Mutating a nanobody against a DUF3289 family protein

The target, a DUF3289 family protein from Enterobacterales: MFQQLKPMPYGYAYDKNPESKKITRQECVRILFNEFRHESRSFAFYGPYKHLIEKMIDHMQNGNGTPFRDLSLDAALKEQILSDYTEKNSTRLLLRKVLNENIDWRNKLYPAEKKDDIRKFILDGRLPKFDRFQDNFNGMGITVHDTWATDITIKSLQIDNDRYRAMVHYKIQDHFGLDNNDIKNTKFNRFHFFRIWFVLQRFNQFGFKPFMTNMEATIEITGGRNESKK

The starting binder, a nanobody: QVQLQESGGGLVQAGGSLRLSCAASGNISDLYAMGWYRQAPGKEREFVAAIDSDGDTGYADSVKGRFTISRDNAKNTVYLQMNSLKPEDTAVYYCASAYLGYWGQGTQVTVSS

The predicted pose of the binder on its target:
Amino acid sequence: MFQQLKPMPYGYAYDKNPESKKITRQECVRILFNEFRHESRSFAFYGPYKHLIEKMIDHMQNGNGTPFRDLSLDAALKEQILSDYTEKNSTRLLLRKVLNENIDWRNKLYPAEKKDDIRKFILDGRLPKFDRFQDNFNGMGITVHDTWATDITIKSLQIDNDRYRAMVHYKIQDHFGLDNNDIKNTKFNRFHFFRIWFVLQRFNQFGFKPFMTNMEATIEITGGRNESKK
Amino acid sequence: QVQLQESGGGLVQAGGSLRLSCAASGNISDLYAMGWYRQAPGKEREFVAAIDSDGDTGYADSVKGRFTISRDNAKNTVYLQMNSLKPEDTAVYYCASAYLGYWGQGTQVTVSS
């Protein structure tokens, strides 16, 4: 059973009400963040990244809006980039396709006049995201849910013996914070987690800052003149 | 104060079918999301399938097309229909209420070749 959030869910009261039991702002914040971490477990039930949301909440409490990084975020991103098992047009698979199709095998280079093809393939591609249904339960959907920027760079391309090896760098910036769309979401009304978040972020007494999370991964893409998929 | 009880496991030959059931009991009449997870010997517990109160479903890639999750809200019961079973599906299957943090005790599924 979820209890609907109130501005002061733990009995925070004004000093001028002598019949109210008073809790200091500091104690109220401690209680709210403890409940926030506890409620986060509903979205982080299994898997190797289920503890990451609590690290993010700790950073919200103590980080004062500074950017966040964690090696587990980088690891989860790399795993997501590499886990394109379907015929979907992920950016990794489209990059592999455009390299397979456009490399000048005779001169062992990628033609400069075809660089726009790479950009077009990437723009048509599905960016790595944690938006599968199961990402609601493995901690990643709640941790990385509002991506603002994705930068994909081919750092190197080595071509030899009708094969190639490309090192491709992904850099993603995600926003950790509630926006107006989150408040309109039906989950907002169902889960105490989002109401605690709203109180901590939006109420003037608290005003805890949203922050940017930065994650990056470098992957290896390989292929050849006659290869289909690897 | 919610209890989850799995049933329907057993031994089956490859290519066969089983239907698992997960009955929820206790004071919770509306479980937002229920799921099935499995753990083979020496492996981490992995996601199999889940269904939410809106009827949206999700499946692991390894079972998509072969397994179907469904639920009966009147009985507070979730089902996993497992078709075209393979030896790699051998595991203990757990029912879980992810948002409420409850796990069942598990039911063994063994698929012989």
């Amino acid at each position: 059973m979820f209890q609907q959030l109130k501005p002061m869910p733990y009995g925070y009261a004004y000093d001028k009400n002598p019949e109210s039991k008073k809790i200091t702002r500091q104690e109220c914040v401690r209680i709210l963040f403890n409940e926030f971490r506890h409620e986060s477990r509903s979205f982080a039930f299994y898997g190797p990244y289920k503890h990451l949301i609590e690290k993010m909440i700790d950073h919200m409490q103590n980080g004062n809006g500074t950017p966040f990084r964690d090696l587990s975020l980088d690891a989860a991103l790399k795993e997501q980039i590499l886990s394109d098992y379907t015929e979907k047009n992920s950016t990794r698979l489209l990059l592999r396709k455009v390299l397979n199709e456009n490399i000048d095998w005779r001169n062992k280079l990628y033609p400069a006049e075809k660089k726009d093809d790479i950009r077009k393939f990437i723009l048509d591609g599905r960016l790595p995201k944690f938006d599968r249904f199961q990402d609601n339960f493995n901690g990643m959907g709640i941790t990385v849910h509002d991506t603002w920027a994705t930068d994909i760079t081919i750092k190197s391309l080595q071509i030899d013996n009708d094969r190639y090896r490309a090192m491709v760098h992904y850099k993603i910036q995600d926003h950790f914070g509630l926006d107006n769309n989150d408040i309109k979401n039906t989950k907002f009304n169902r889960f105490h987690f989002f109401r605690i978040w709203f109180v901590l972020q939006r109420f003037n007494q608290f005003g805890f800052k949203p922050f940017m999370t930065n994650m990056e991964a470098t992957i290896e893409i390989t292929g050849g003149r006659n290869e289909s998929k690897k | 104060q919610v209890q989850l009880q799995e049933s329907g496991g057993g031994l089956v030959q490859a290519g066969g079918s089983l239907r698992l059931s997960c009955a929820a009991s206790g004071n919770i009449s509306d479980l937002y999301a229920m799921g099935w997870y499995r753990q083979a010997p020496g492996k981490e517990r992995e996601f199999v399938a889940a269904i939410d109160s809106d009827g949206d479903t999700g499946y692991a890639d390894s079972v998509k097309g072969r397994f179907t999750i469904s639920r009966d809200n009147a009985k507070n019961t979730v089902y996993l229909q497992m078709n075209s079973l393979k030896p790699e599906d051998t595991a203990v299957y757990y029912c879980a209420s992810a948002y409420l943090g409850y796990w069942g005790q598990g039911t063994q599924v063994t698929v012989s070749s």

The site is largely aromatic. Binder framework residues Y37, F47 and W103 cover the target's loop residues F45 and Y46, while the binding loops (CDRs) meet target S42, F133, F137, R190 and F191. Numbering is sequential along each chain, and residues belong to the binder unless marked as the target's. All structures and binding outcomes here are computed predictions, not assay measurements.

Round 1. Does G101F tend to improve or spoil predicted binding? Result: It spoils it badly. G101 in CDR3 only grazes target F45, and with phenylalanine there is no reliable binding pose. The loop may lack room for a ring, or need glycine's flexibility.

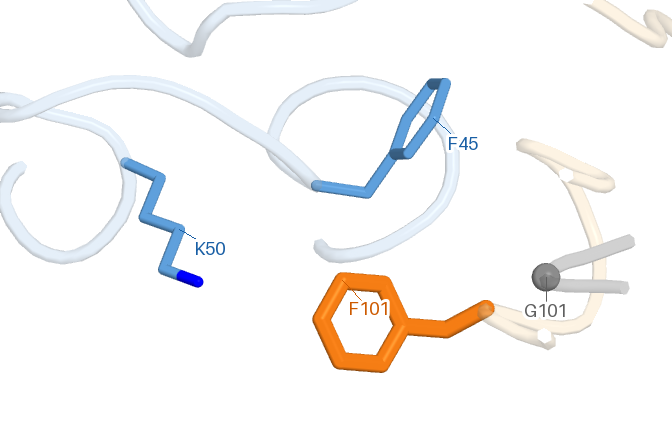
G101F beside target F45 and K50, with the old side chain gray, the new one orange and target residues blue. These views use one predicted model apiece and draw its polar contacts as dashes; a bond that most other predictions lack is treated as absent in the text.

Round 2. Which direction does predicted binding move with A98G? Result: Sharply downward. The methyl group of A98 in CDR3 rests against target F45 and F137. Without it the binder has no convincing placement, perhaps because glycine both removes packing and loosens the loop.

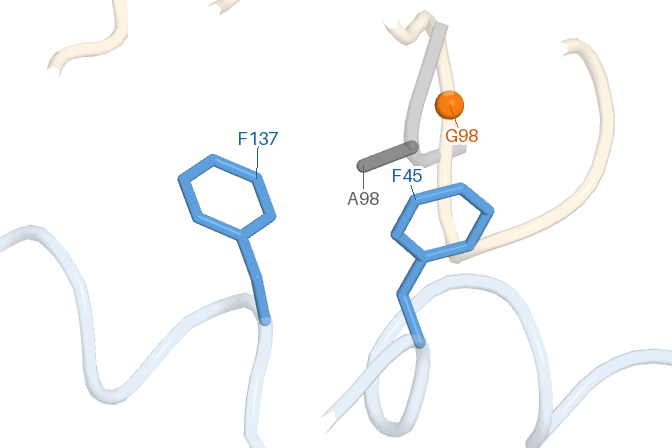
A98G laid onto the earlier pose, with target F45 and F137.

Round 3. Tighter or looser binding after A98L? Result: Much looser, as modelled. Leucine offers target F45 and F137 more hydrophobic surface than alanine, yet no dependable complex emerges. Its branched side chain is probably too bulky.

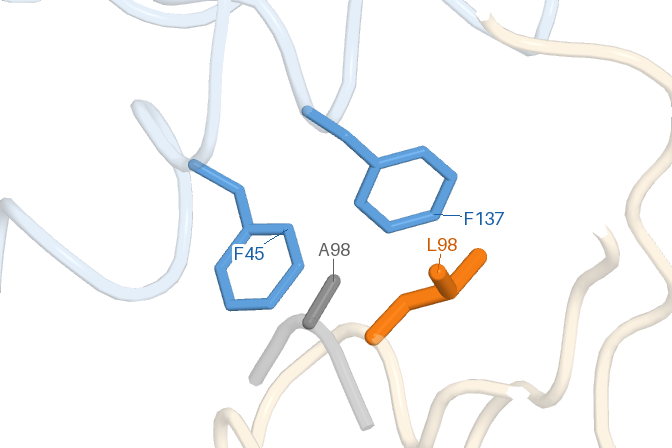
A98L with target F45 and F137.

Round 4. True or false: A98Y would outperform the current lead, still the starting design? Result: False, it is predicted to fall far short. Tyrosine could in principle stack with target F45 or F137, but the pose becomes uncertain, suggesting that a ring cannot fit where alanine sits.

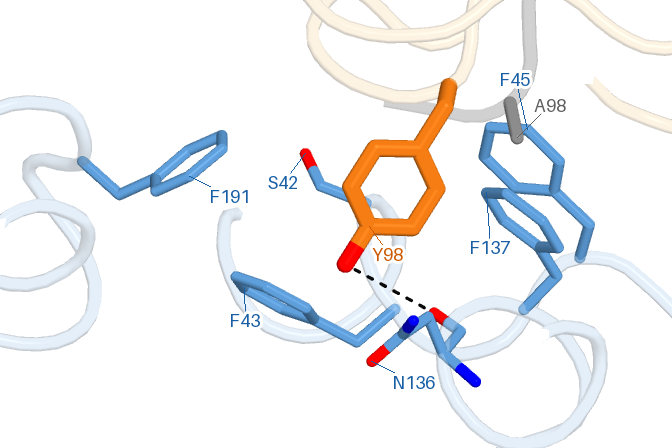
A98Y among target S42, F43, F45, N136, F137 and F191.

Round 5. Is Y99W predicted to bind more strongly? Result: No, far more weakly. Y99 in CDR3 makes a backbone hydrogen bond to target S42 and nestles among target S42, F43, F137 and F191. Tryptophan yields no trustworthy pose, possibly because its double ring crowds these neighbours.

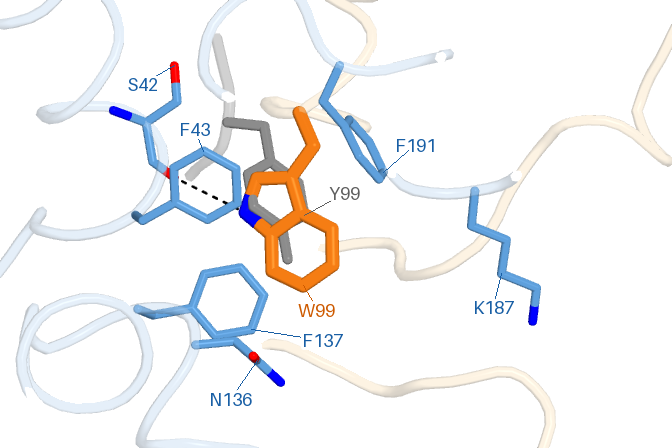
Y99W among target S42, F43, N136, F137, K187 and F191.

Round 6. Does A33L improve or spoil modelled binding? Result: It spoils it severely. A33 in CDR1 lies against target F137, and with leucine the binder cannot be placed reliably. This contact too seems to leave little spare room.

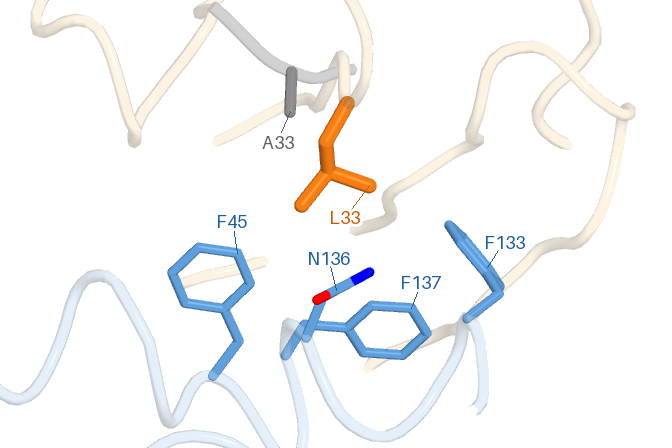
A33L with target F45, F133, N136 and F137.

Round 7. Which way does computed binding move with A98M? Result: Downward. Methionine keeps alanine's contact with target F137 but loses target F45. Its flexible, unbranched chain may explain why it costs less than leucine or tyrosine.

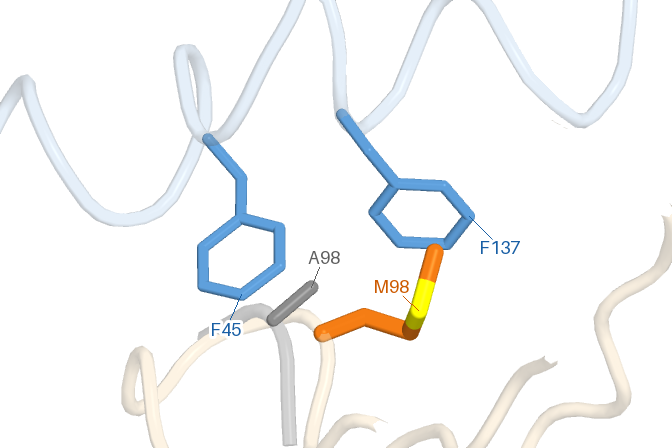
A98M with target F45 and F137.

Round 8. Tighter or looser after Y99H? Result: Tighter, by prediction, and the mutation is carried forward. Histidine keeps tyrosine's packing partners, adds target N136, and hydrogen-bonds to the backbone of target S42 and N136. A compact polar ring plausibly suits these backbone groups. The pose shifts: A33 trades target F137 for F133, F47 and A50 gain target F137, Y37 loses target Y46, and F47 loses target Q134.

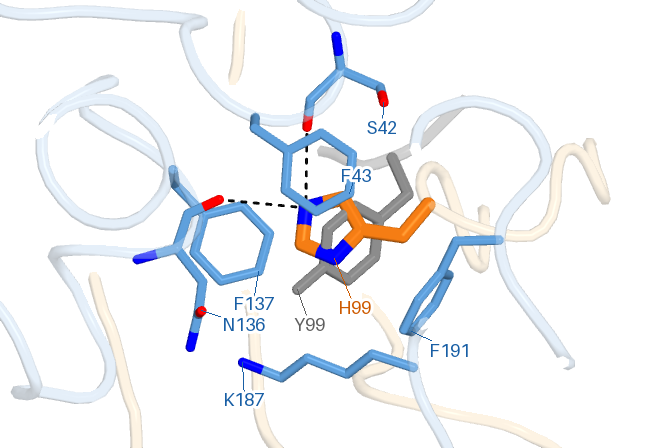
Y99H among target S42, F43, N136, F137, K187 and F191.

Round 9. True or false: adding S97Y would outperform the current lead? Result: True, by a wide predicted margin, and it joins Y99H in the lead. Neither serine nor tyrosine at this CDR3 position has a lasting target contact, so the effect is probably indirect, perhaps through loop shape. The pose shifts again, bringing L31 onto target R190 and F191, and Y32 onto target S42. A33 and D56 leave target F133, and F47 leaves target F137.

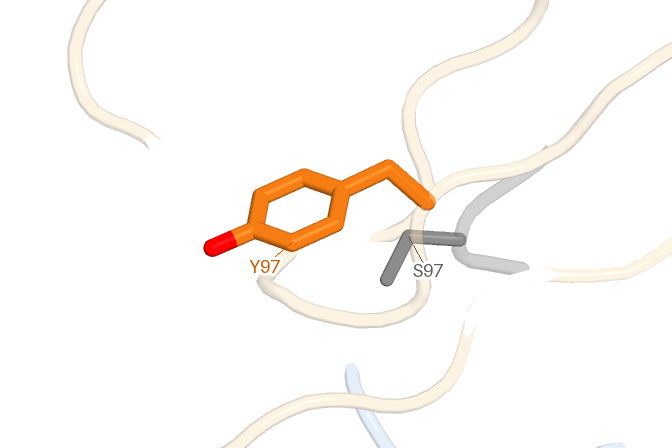
S97Y, with the old binder laid onto the new pose and no target residue close enough to draw.

Round 10. Is Y32D predicted to bind more strongly? Result: No, much more weakly. Y32 in CDR1 leans on target S42 and F191, whereas aspartate, short and charged, holds no steady contact. The binder moves, L31 loses target R190 and F191, and Y37 loses target Y46. H99 regains target F43 and N136, including the hydrogen bond to the latter's backbone, apparently without making up the loss.

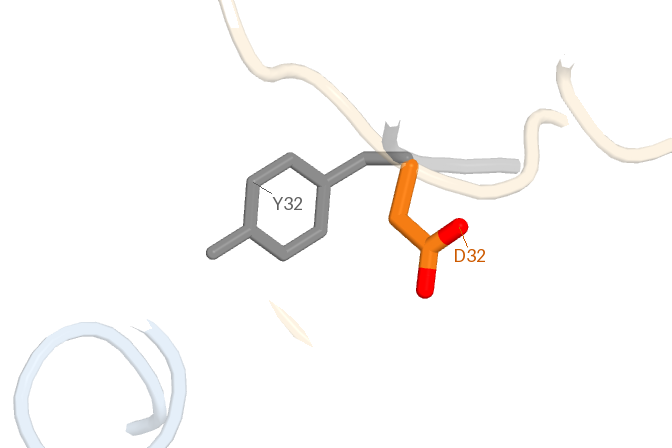
Y32D, with the old binder laid onto the new pose and no target residue near enough to show.

Round 11. Does L100I tend to improve or spoil predicted binding? Result: It seems to do neither, so leucine stays. Both isomers at this CDR3 position touch target H38 and make a backbone hydrogen bond to target S42. Isoleucine exchanges packing against target E39 for R41, seemingly an even trade.

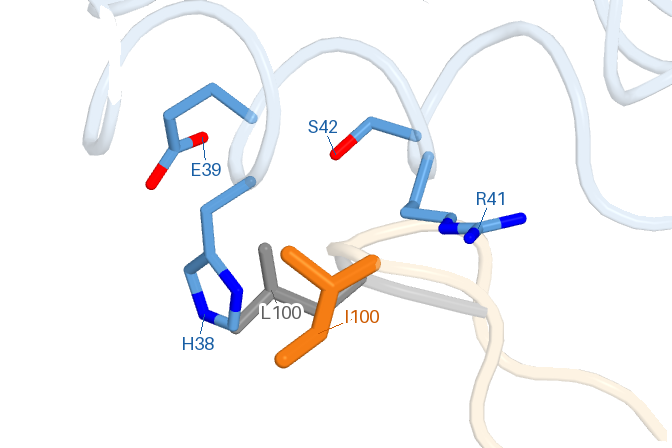
L100I with target H38, E39, R41 and S42.

Round 12. Where does modelled binding go with Y32V? Result: Steeply downward. Valine is hydrophobic, but gives no credible pose. Taken with the aspartate result, this suggests that reaching target S42 and F191 takes tyrosine's length or its flat ring.

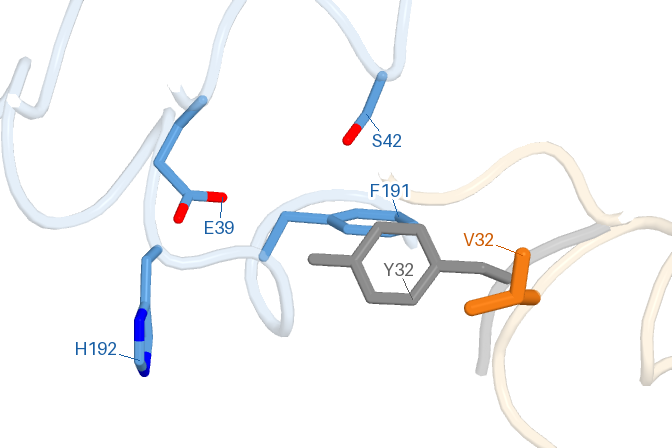
Y32V with target E39, S42, F191 and H192.

Round 13. Tighter or looser after G101T? Result: Far looser, as computed. Glycine just brushes target R41 and F45, and threonine leaves the complex ill-defined. With even a modest side chain failing like phenylalanine, the loop may need a backbone shape that favors glycine.

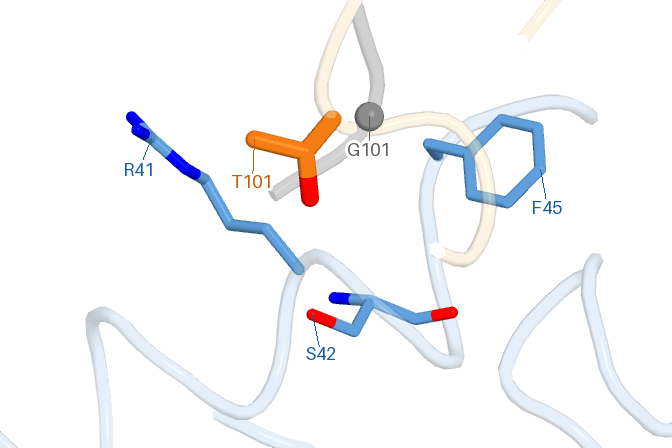
G101T laid onto the earlier pose, with target R41, S42 and F45.

Round 14. True or false: the reversion H99Y would outperform the current lead? Result: False, it is expected to bind far worse. In the lead, H99 now hydrogen-bonds to target E39. Tyrosine, though accommodated in the starting design, gives no reliable pose alongside Y97, so the two positions appear to be coupled.

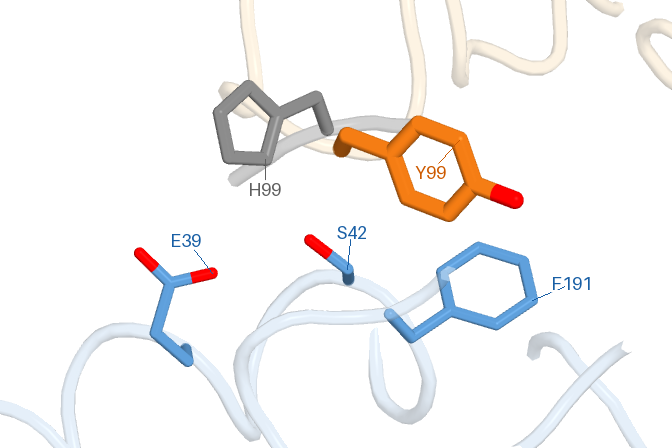
H99Y with target E39, S42 and F191.

Round 15. Is G58R predicted to bind more strongly? Result: No, a great deal more weakly. G58 in CDR2 skims target F133, and arginine leaves the binder without a clear placement. A long, charged side chain may fit poorly beside that ring.

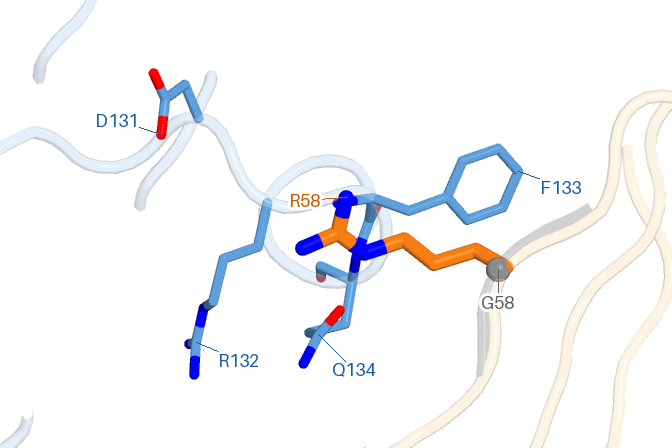
G58R laid onto the earlier pose, with target D131, R132, F133 and Q134.

Round 16. Does A96W improve or spoil computed binding? Result: It spoils it. A96 in CDR3 scarcely reaches target F45, while tryptophan presses against both target F45 and F137. However, Y37 loses target F45, so the new ring may displace more useful packing than it supplies.

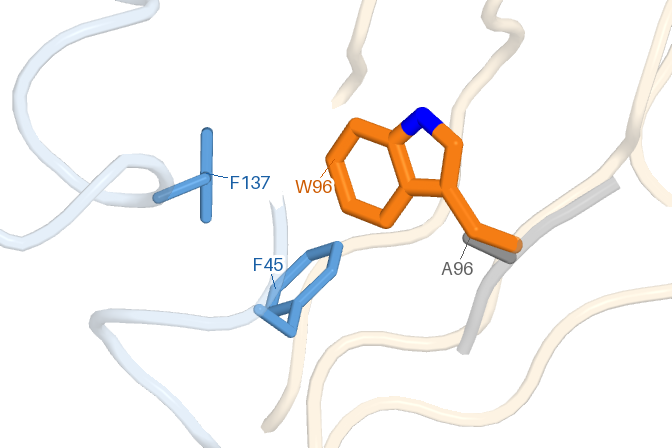
A96W with target F45 and F137.

The best design overall is S97Y/Y99H, with a confidently modelled interface and far better predicted binding than the start: QVQLQESGGGLVQAGGSLRLSCAASGNISDLYAMGWYRQAPGKEREFVAAIDSDGDTGYADSVKGRFTISRDNAKNTVYLQMNSLKPEDTAVYYCAYAHLGYWGQGTQVTVSS

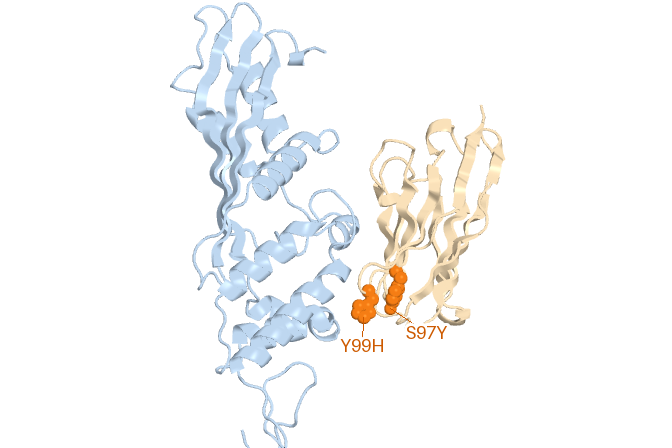
The whole final complex, with the target pale blue, the binder pale orange and the S97Y/Y99H side chains as orange spheres.

What does this target want from a binder? The predictions favor small residues against its phenylalanines: alanine at 33, 96 and 98 facing target F45 and F137, glycine at 58 beside target F133, and glycine at 101. They favor tyrosine at 32 against target S42 and F191, histidine at 99 for hydrogen bonding, and tyrosine at 97, probably as indirect support. Leucine and isoleucine serve about equally at 100.

The modelled interface also uses Y37, F47 and W103 over target F45 and Y46, L31 against target R190 and F191, A50 and D52 against target F133, and a salt bridge from D54 to target K187, although no round tests these positions. The predictions argue against adding bulk at the small positions, trimming A98 to glycine, replacing Y32 with a short side chain, or putting a larger ring at 99.